Engineer: A phenylalanine sits among lysines and arginines on a helix of our target, the ribonuclease P protein component. The target sequence is: MIAKKYRLSEREIKRVFREKKPFFSSMMVANVRKNNFSHARVGILLSGKNTPGSVNRNAFRRLFYKSAWKILESEYDVVVVLKKGTKLSHKNPQDLENFQQNLDFIFQKILSQ

The starting design, a 70-residue minibinder with two helices joined by a loop, is: SEEEEEEMREIYAENADEFDREAEEAYREILGDEDEDEDSEASEAFLEALADLFNDFLDVVYEEFRRRRQ

Structure prediction before any mutation:
């Protein structure tokens, strides 16, 4: 789990959506804004439609933060949203792997811009 | 393709103001003024509402993208 300084608060998430550049993958969209810090700040929007059950949602939120190490040294604020129709279960190993692969892809695209 | 992604970004940008207004309304309804503390973690209700609004916005973007390619 990453340190609190790398996590976007509710107010900070609002700020990212005002001036953002989208990056797309098969199951998610990242909304990205350049920041003025020496490190990234990240967040993910998870709904019950994509991740039914609070235990399940918390599992994917934890996986998101664990997977975000690749972007932490950048100067980007990043908010990830799962696309409608994507349904994930933490009890399905393929869902866990696909989620990580989508994050890796999207983080690499953000870094290579 | 990168050409398709760039066109989606253009449509996204053209429609972003409406989403920004809807997101601000959702913030006020869920958070109120008490949640101005920058150290607060995002609540589940806030995250779920914003995700739903963003996906409605994406539906508009994808529908316009498909319309342009007919």
């Amino acid at each position: 789990m990453i340190a609190k300084k790398y996590r976007l608060s509710e107010r900070e998430i609002k700020r990212v959506f005002r001036e953002k550049k989208p990056f797309f993958s098969s199951m998610m969209v990242a909304n990205v804004r350049k920041n003025n810090f020496s490190h990234a700040r990240v967040g993910i929007l998870l709904s019950g439609k994509n991740t039914p059950g609070s235990v399940n949602r918390n599992a994917f939120r934890r996986l998101f933060y664990k997977s975000a190490w690749k972007i932490l040294e950048s100067e980007y604020d990043v908010v990830v949203v799962l696309k409608k129709g994507t349904k994930l279960s933490h009890k399905n190993p393929q869902d866990l792997e696909n989620f990580q692969q989508n994050l890796d892809f999207i983080f690499q695209k953000i870094l290579s811009q | 393709s990168e050409e398709e992604e760039e066109e989606m970004r253009e449509i996204y940008a053209e429609n972003a103001d409406e989403f920004d207004r809807e997101a601000e309304e959702a913030y006020r309804e869920i958070l109120g003024d008490e949640d101005e503390d920058e150290d607060s973690e995002a609540s589940e209700a806030f995250l779920e509402a914003l995700a739903d609004l963003f996906n409605d916005f994406l539906d508009v973007v994808y529908e316009e993208f498909r319309r342009r390619r007919q």

Analyst: That phenylalanine is target F17, and binder F19, L50 and F54 rest against it. All structures and binding effects here are computed, not measured. Each variant makes a replacement in the parent, meaning the best binder so far.

Engineer: Is the F46I variant a poorer binder than the starting design?

Analyst: No, it is predicted to be about equivalent, so the parent stays. In helix 2, F46 lies against target E10 and I13, while the smaller isoleucine makes no lasting contact. A new salt bridge from binder E24 to target K14 may help offset the loss.

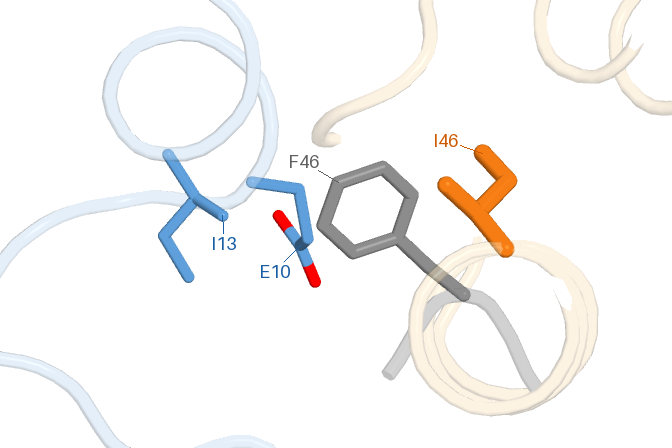
F46I is shown near target E10 and I13, with the old side chain gray, the new one orange and target residues blue. Only one of the repeated predictions is pictured each time, with dashes for its possible hydrogen bonds; only those that persist from model to model count as bonds in the text.

Engineer: Is F19M better, worse or the same for binding?

Analyst: About the same in the predictions, and it is not kept. Both side chains reach from helix 1 to target F17, so flexible, nonpolar methionine apparently can stand in for the ring.

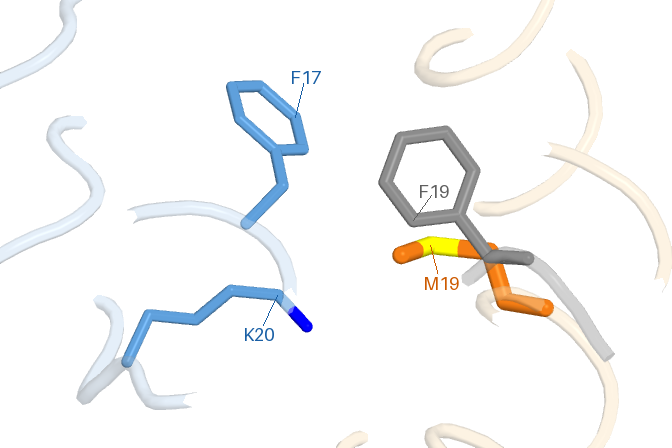
F19M is shown with target F17 and K20.

Engineer: Is N55H an upgrade?

Analyst: Yes, a predicted upgrade, and it becomes the parent. In helix 2, N55 hydrogen-bonds to the backbone of target L82 and K84 and touches K83 and K84. Histidine retains the L82 bond and K84 packing. Elsewhere, binder D17 and E24 gain salt bridges to target K20 and K14, so the benefit may come from how the whole binder settles.

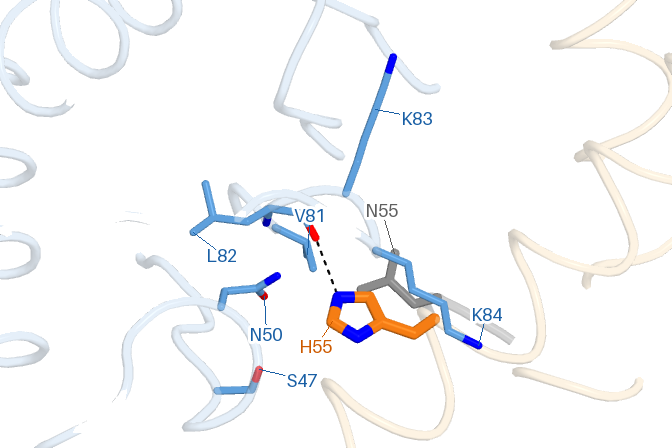
N55H is shown with target L82, K83 and K84.

Engineer: Will the target be bound less tightly after Y12R?

Analyst: Yes, far less tightly, by prediction. Y12, in helix 1, lies against target K20 and P22 and hydrogen-bonds to N31. The arginine variant cannot be placed reliably. Losing the ring and putting a positive charge beside a lysine are plausible causes.

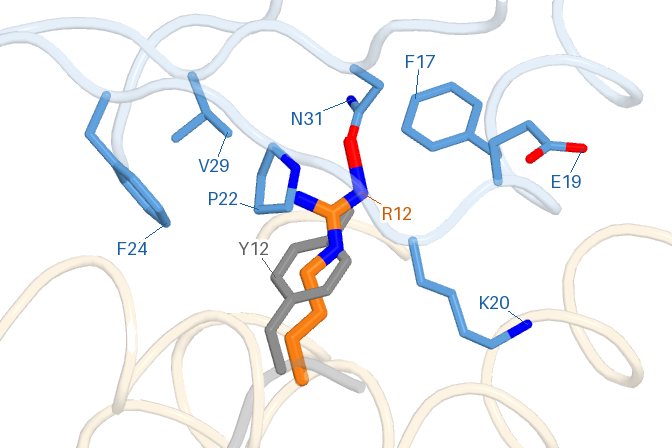
Y12R is shown with target K20, P22 and N31.

Engineer: Is D20L a poorer binder than the parent?

Analyst: No, it is predicted to be far better, and it is carried forward with N55H. This helix 1 position trades a salt bridge to target K20 for packing against F17 and R18. Leucine probably helps by covering the target's ring and the nonpolar stem of its arginine. Binder D33 and D35 also gain hydrogen bonds to target R11 and S9.

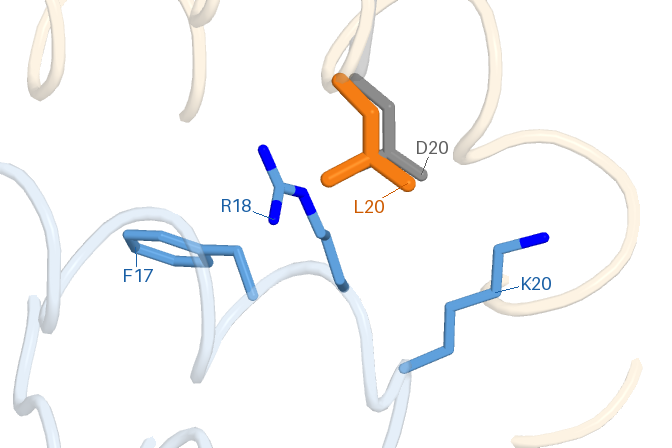
D20L is shown with target F17, R18 and K20.

Engineer: Does D35E bind better, worse or the same?

Analyst: Worse, as modelled. From the loop, D35 hydrogen-bonds to target S9 and the R11 backbone and forms a salt bridge with R11. Glutamate has the same charge but holds none of these contacts, suggesting that its extra carbon spoils the fit.

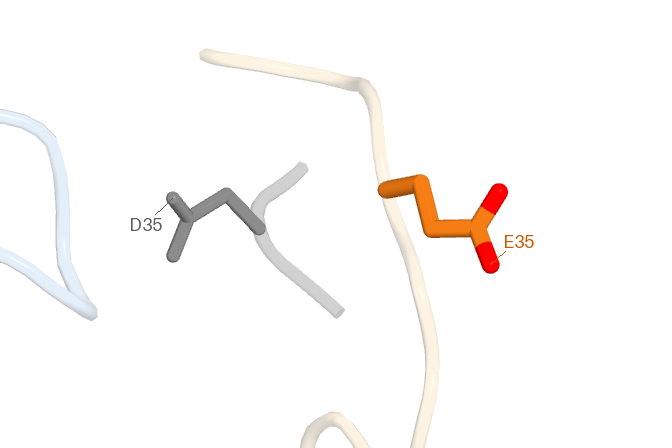
D35E is shown with the old binder laid onto the new pose and no target residue near enough to draw.

Engineer: Is L50Y an upgrade over the parent?

Analyst: No, a large predicted downgrade. L50, in helix 2, touches target F17 and L45. Tyrosine keeps F17 but exchanges L45 for K14, while binder Y27 loses its hydrogen bond to target R11. The bulkier, polar-tipped ring may shift its neighbors.

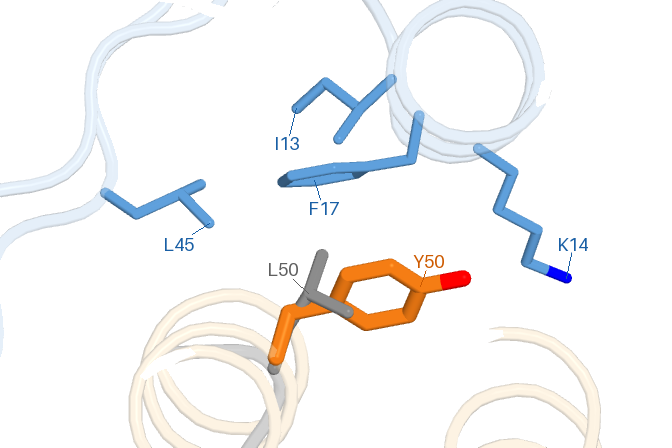
L50Y is shown with target K14, F17 and L45.

Engineer: Will Y12M loosen binding?

Analyst: Yes, binding is expected to be much looser. Methionine still touches target P22 but loses the K20 packing and N31 hydrogen bond. Together with Y12R, this suggests that the site suits tyrosine's combination of ring and hydroxyl.

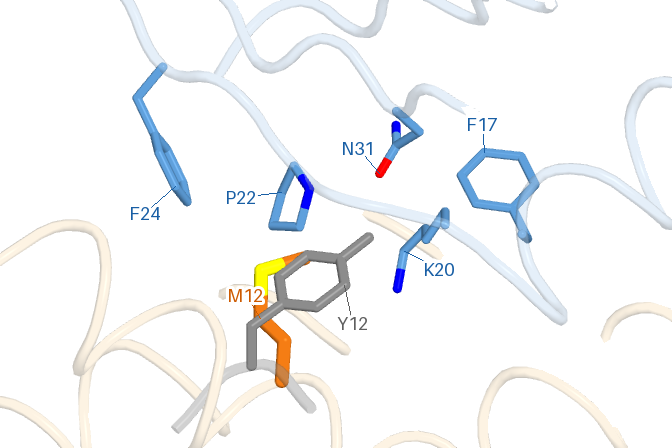
Y12M is shown with target K20, P22 and N31.

Engineer: Is the F46H variant a poorer binder?

Analyst: Yes, far poorer in the predictions. In this parent, F46 rests on target E10 and K14. Histidine hydrogen-bonds to E10 but leaves K14, and the binder loop loses bonds to target S9 and R11. Since isoleucine is tolerated, albeit in the starting design, polarity seems a likelier problem than size.

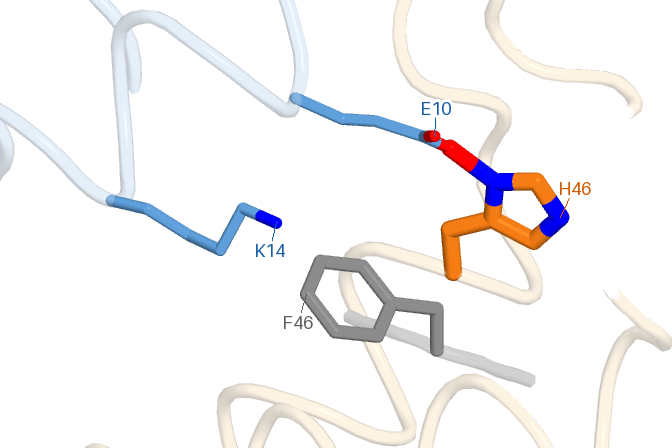
F46H is shown with target E10 and K14.

Engineer: Is F54Q better, worse or the same?

Analyst: Far worse, by prediction. F54, in helix 2, nestles among target F17, V29, N31 and V81. No dependable bound arrangement emerges with glutamine, whose polar amide is probably a poor match for this largely nonpolar patch.

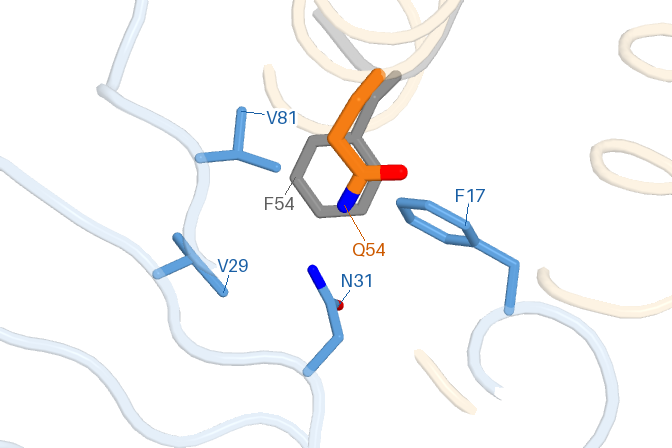
F54Q is shown with target F17, V29, N31 and V81.

Engineer: Is F54L an upgrade?

Analyst: No, it is a large computed downgrade, and its placement is also uncertain. Leucine is nonpolar, so hydrophobicity alone seems insufficient. Spanning from target F17 to the strand residues may take a broad, flat ring.

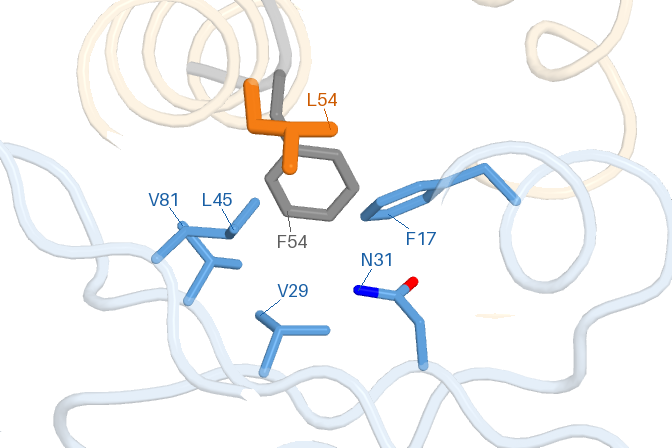
F54L is shown with target F17, V29, L45 and V81.

Engineer: Will the target be held less tightly after E36T?

Analyst: Yes, less tightly, as modelled. E36, in the loop, only grazes target E10, and threonine has no stable contact. Binder Y27 loses its hydrogen bond to target R11, and binder F54 its packing on target N31, so the effect may be indirect.

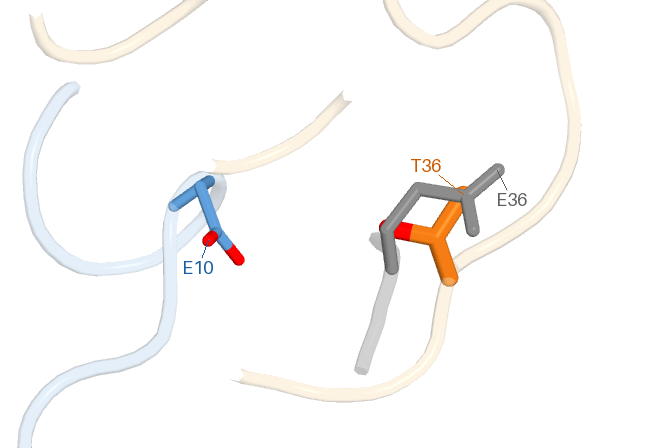
E36T is shown with target E10.

Engineer: Is L20M a poorer binder than the parent?

Analyst: Yes, it is predicted to be far poorer. Leucine covers target F17 and R18, whereas the methionine variant has no trustworthy placement. Leucine's compact, branched shape may matter as well as its nonpolar character.

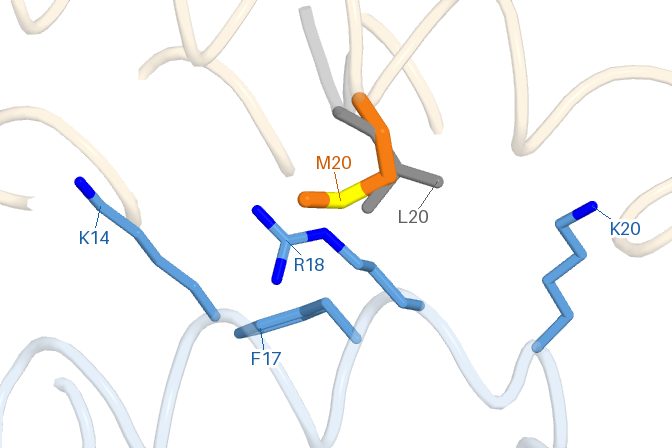
L20M is shown with target K14, F17, R18 and K20.

Engineer: Does F19W come out better, worse or the same?

Analyst: Far worse for predicted binding. Tryptophan still touches target F17, but binder E24 loses its hold on target K14, and binder Y27 leaves target E10. Since phenylalanine and methionine both fit, the larger ring may be nudging helix 1 aside.

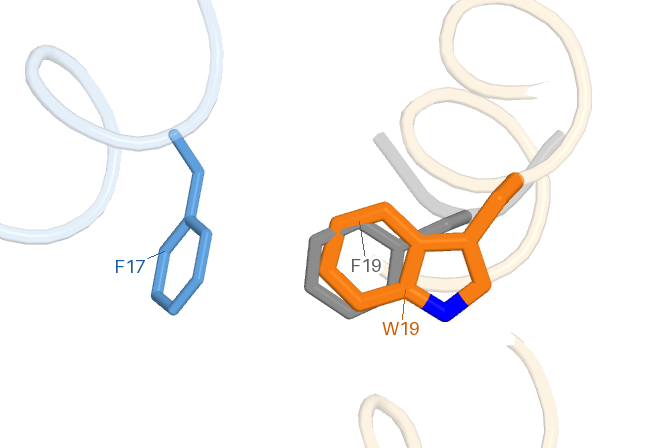
F19W is shown with target F17.

Engineer: Is A13V an upgrade?

Analyst: No, it is a predicted sideways move and is not kept. A13, in helix 1, just brushes target K20, and valine makes fuller contact. Extra packing on a flexible lysine apparently adds little here.

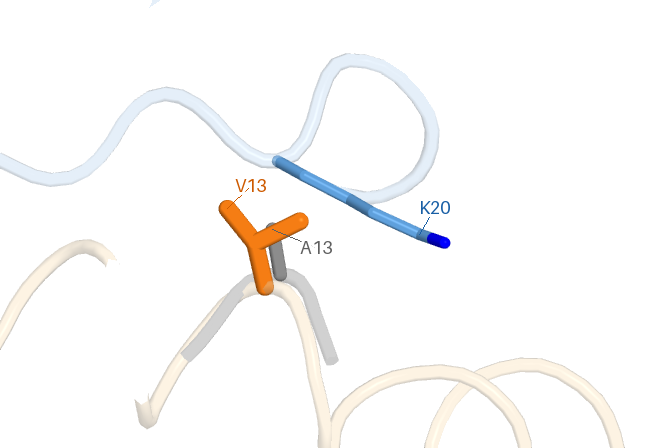
A13V is shown with target K20.

Engineer: Will D33Y weaken binding?

Analyst: Yes, greatly, according to the predictions. The D33 backbone hydrogen-bonds to target R11. With tyrosine that bond disappears, as do those from binder D35 to target S9 and R11. Aspartate may support the loop shape that presents these groups.

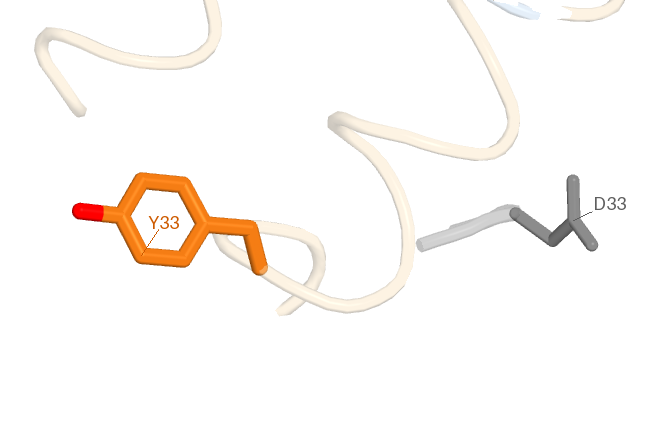
D33Y is shown with the old binder laid onto the new pose and no target residue near enough to draw.

Engineer: Is the E48L variant a poorer binder?

Analyst: Yes, far poorer, as computed. E48, in helix 2, touches target S47 and hydrogen-bonds to the G48 backbone. Leucine keeps S47 and reaches R57, but its side chain cannot make that bond. This loss, along with that of binder Y27's contacts with target R11, probably outweighs the new packing.

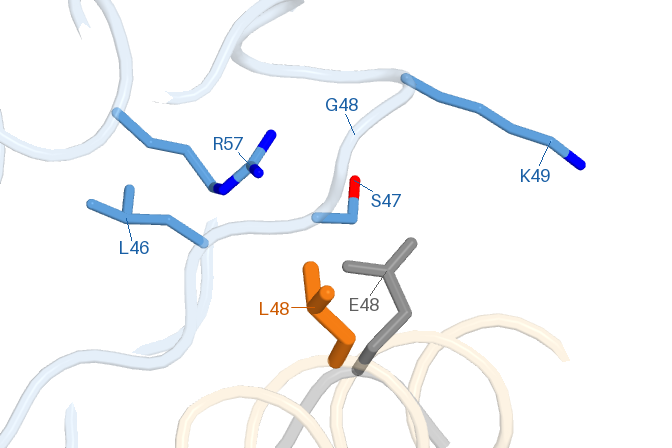
E48L is shown with target S47, G48 and R57.

Engineer: Is H55N better, worse or the same?

Analyst: Far worse, by prediction. Asparagine regains the bond to the target K84 backbone, yet binder D33 and D35 lose bonds to target R11 and S9. Histidine is thus favored with either aspartate or leucine at binder position 20. The local contacts don't explain why, which again suggests an effect on overall seating.

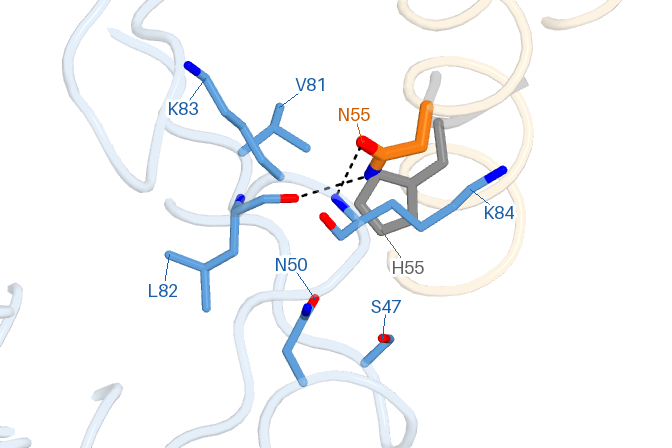
H55N is shown with target L82, K83 and K84.

Engineer: Is E36D an upgrade over the parent?

Analyst: No, a predicted downgrade. The faint contact with target E10 goes, and binder D33 and D35 lose bonds to target R11 and S9. Aspartate keeps the charge yet falls short as threonine does, so glutamate's length or backbone preferences may suit the loop.

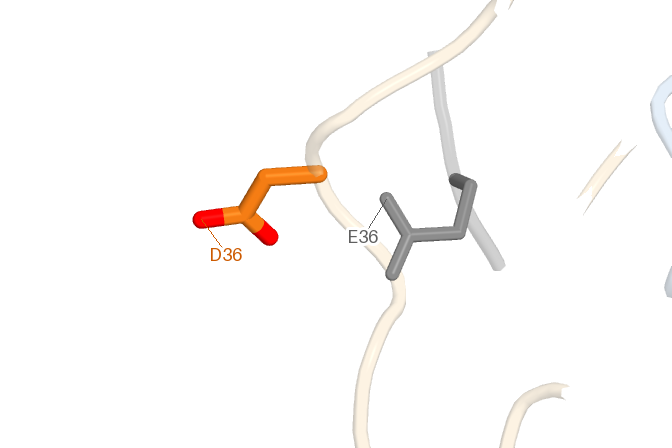
E36D is shown with the old binder laid onto the new pose and no target residue near enough to draw.

Engineer: Which design is best overall?

Analyst: D20L/N55H, which is predicted to bind far better than the start and has a confidently modelled interface. Its sequence is: SEEEEEEMREIYAENADEFLREAEEAYREILGDEDEDEDSEASEAFLEALADLFHDFLDVVYEEFRRRRQ

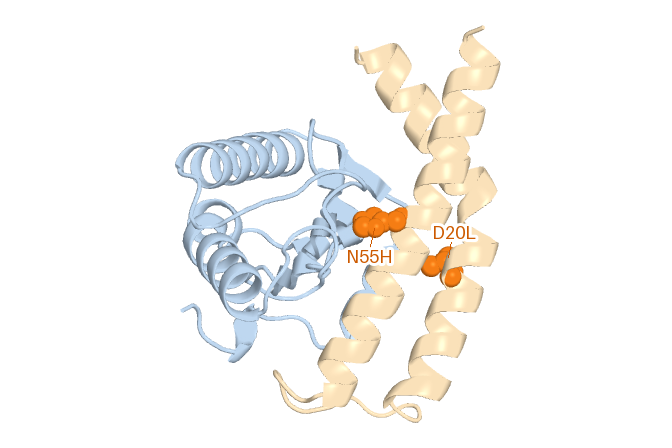
The whole complex is shown with the target pale blue, the binder pale orange and the D20L/N55H side chains as orange spheres.

Engineer: What does this target want from a binder?

Analyst: The predictions favor a closely fitted nonpolar cluster around target F17. On the binder, that means phenylalanine at 54, leucine at 20 and 50, and phenylalanine or methionine at 19. Along the target's strands, they favor binder Y12 for packing and its bond to target N31, and binder H55 beside target L82 and K84. Binder position 46 appears to prefer a nonpolar side chain, while 13 accepts alanine or valine.

Around that cluster, they favor particular acidic residues: binder E48 at the target G48 backbone, and a binder loop with D33, D35 and E36 near target S9 to R11. They argue against larger rings at binder positions 19 and 50, polar replacements at 46 and 54, and assuming that similar residues are interchangeable, since F54L, L20M, D35E and E36D all weaken predicted binding.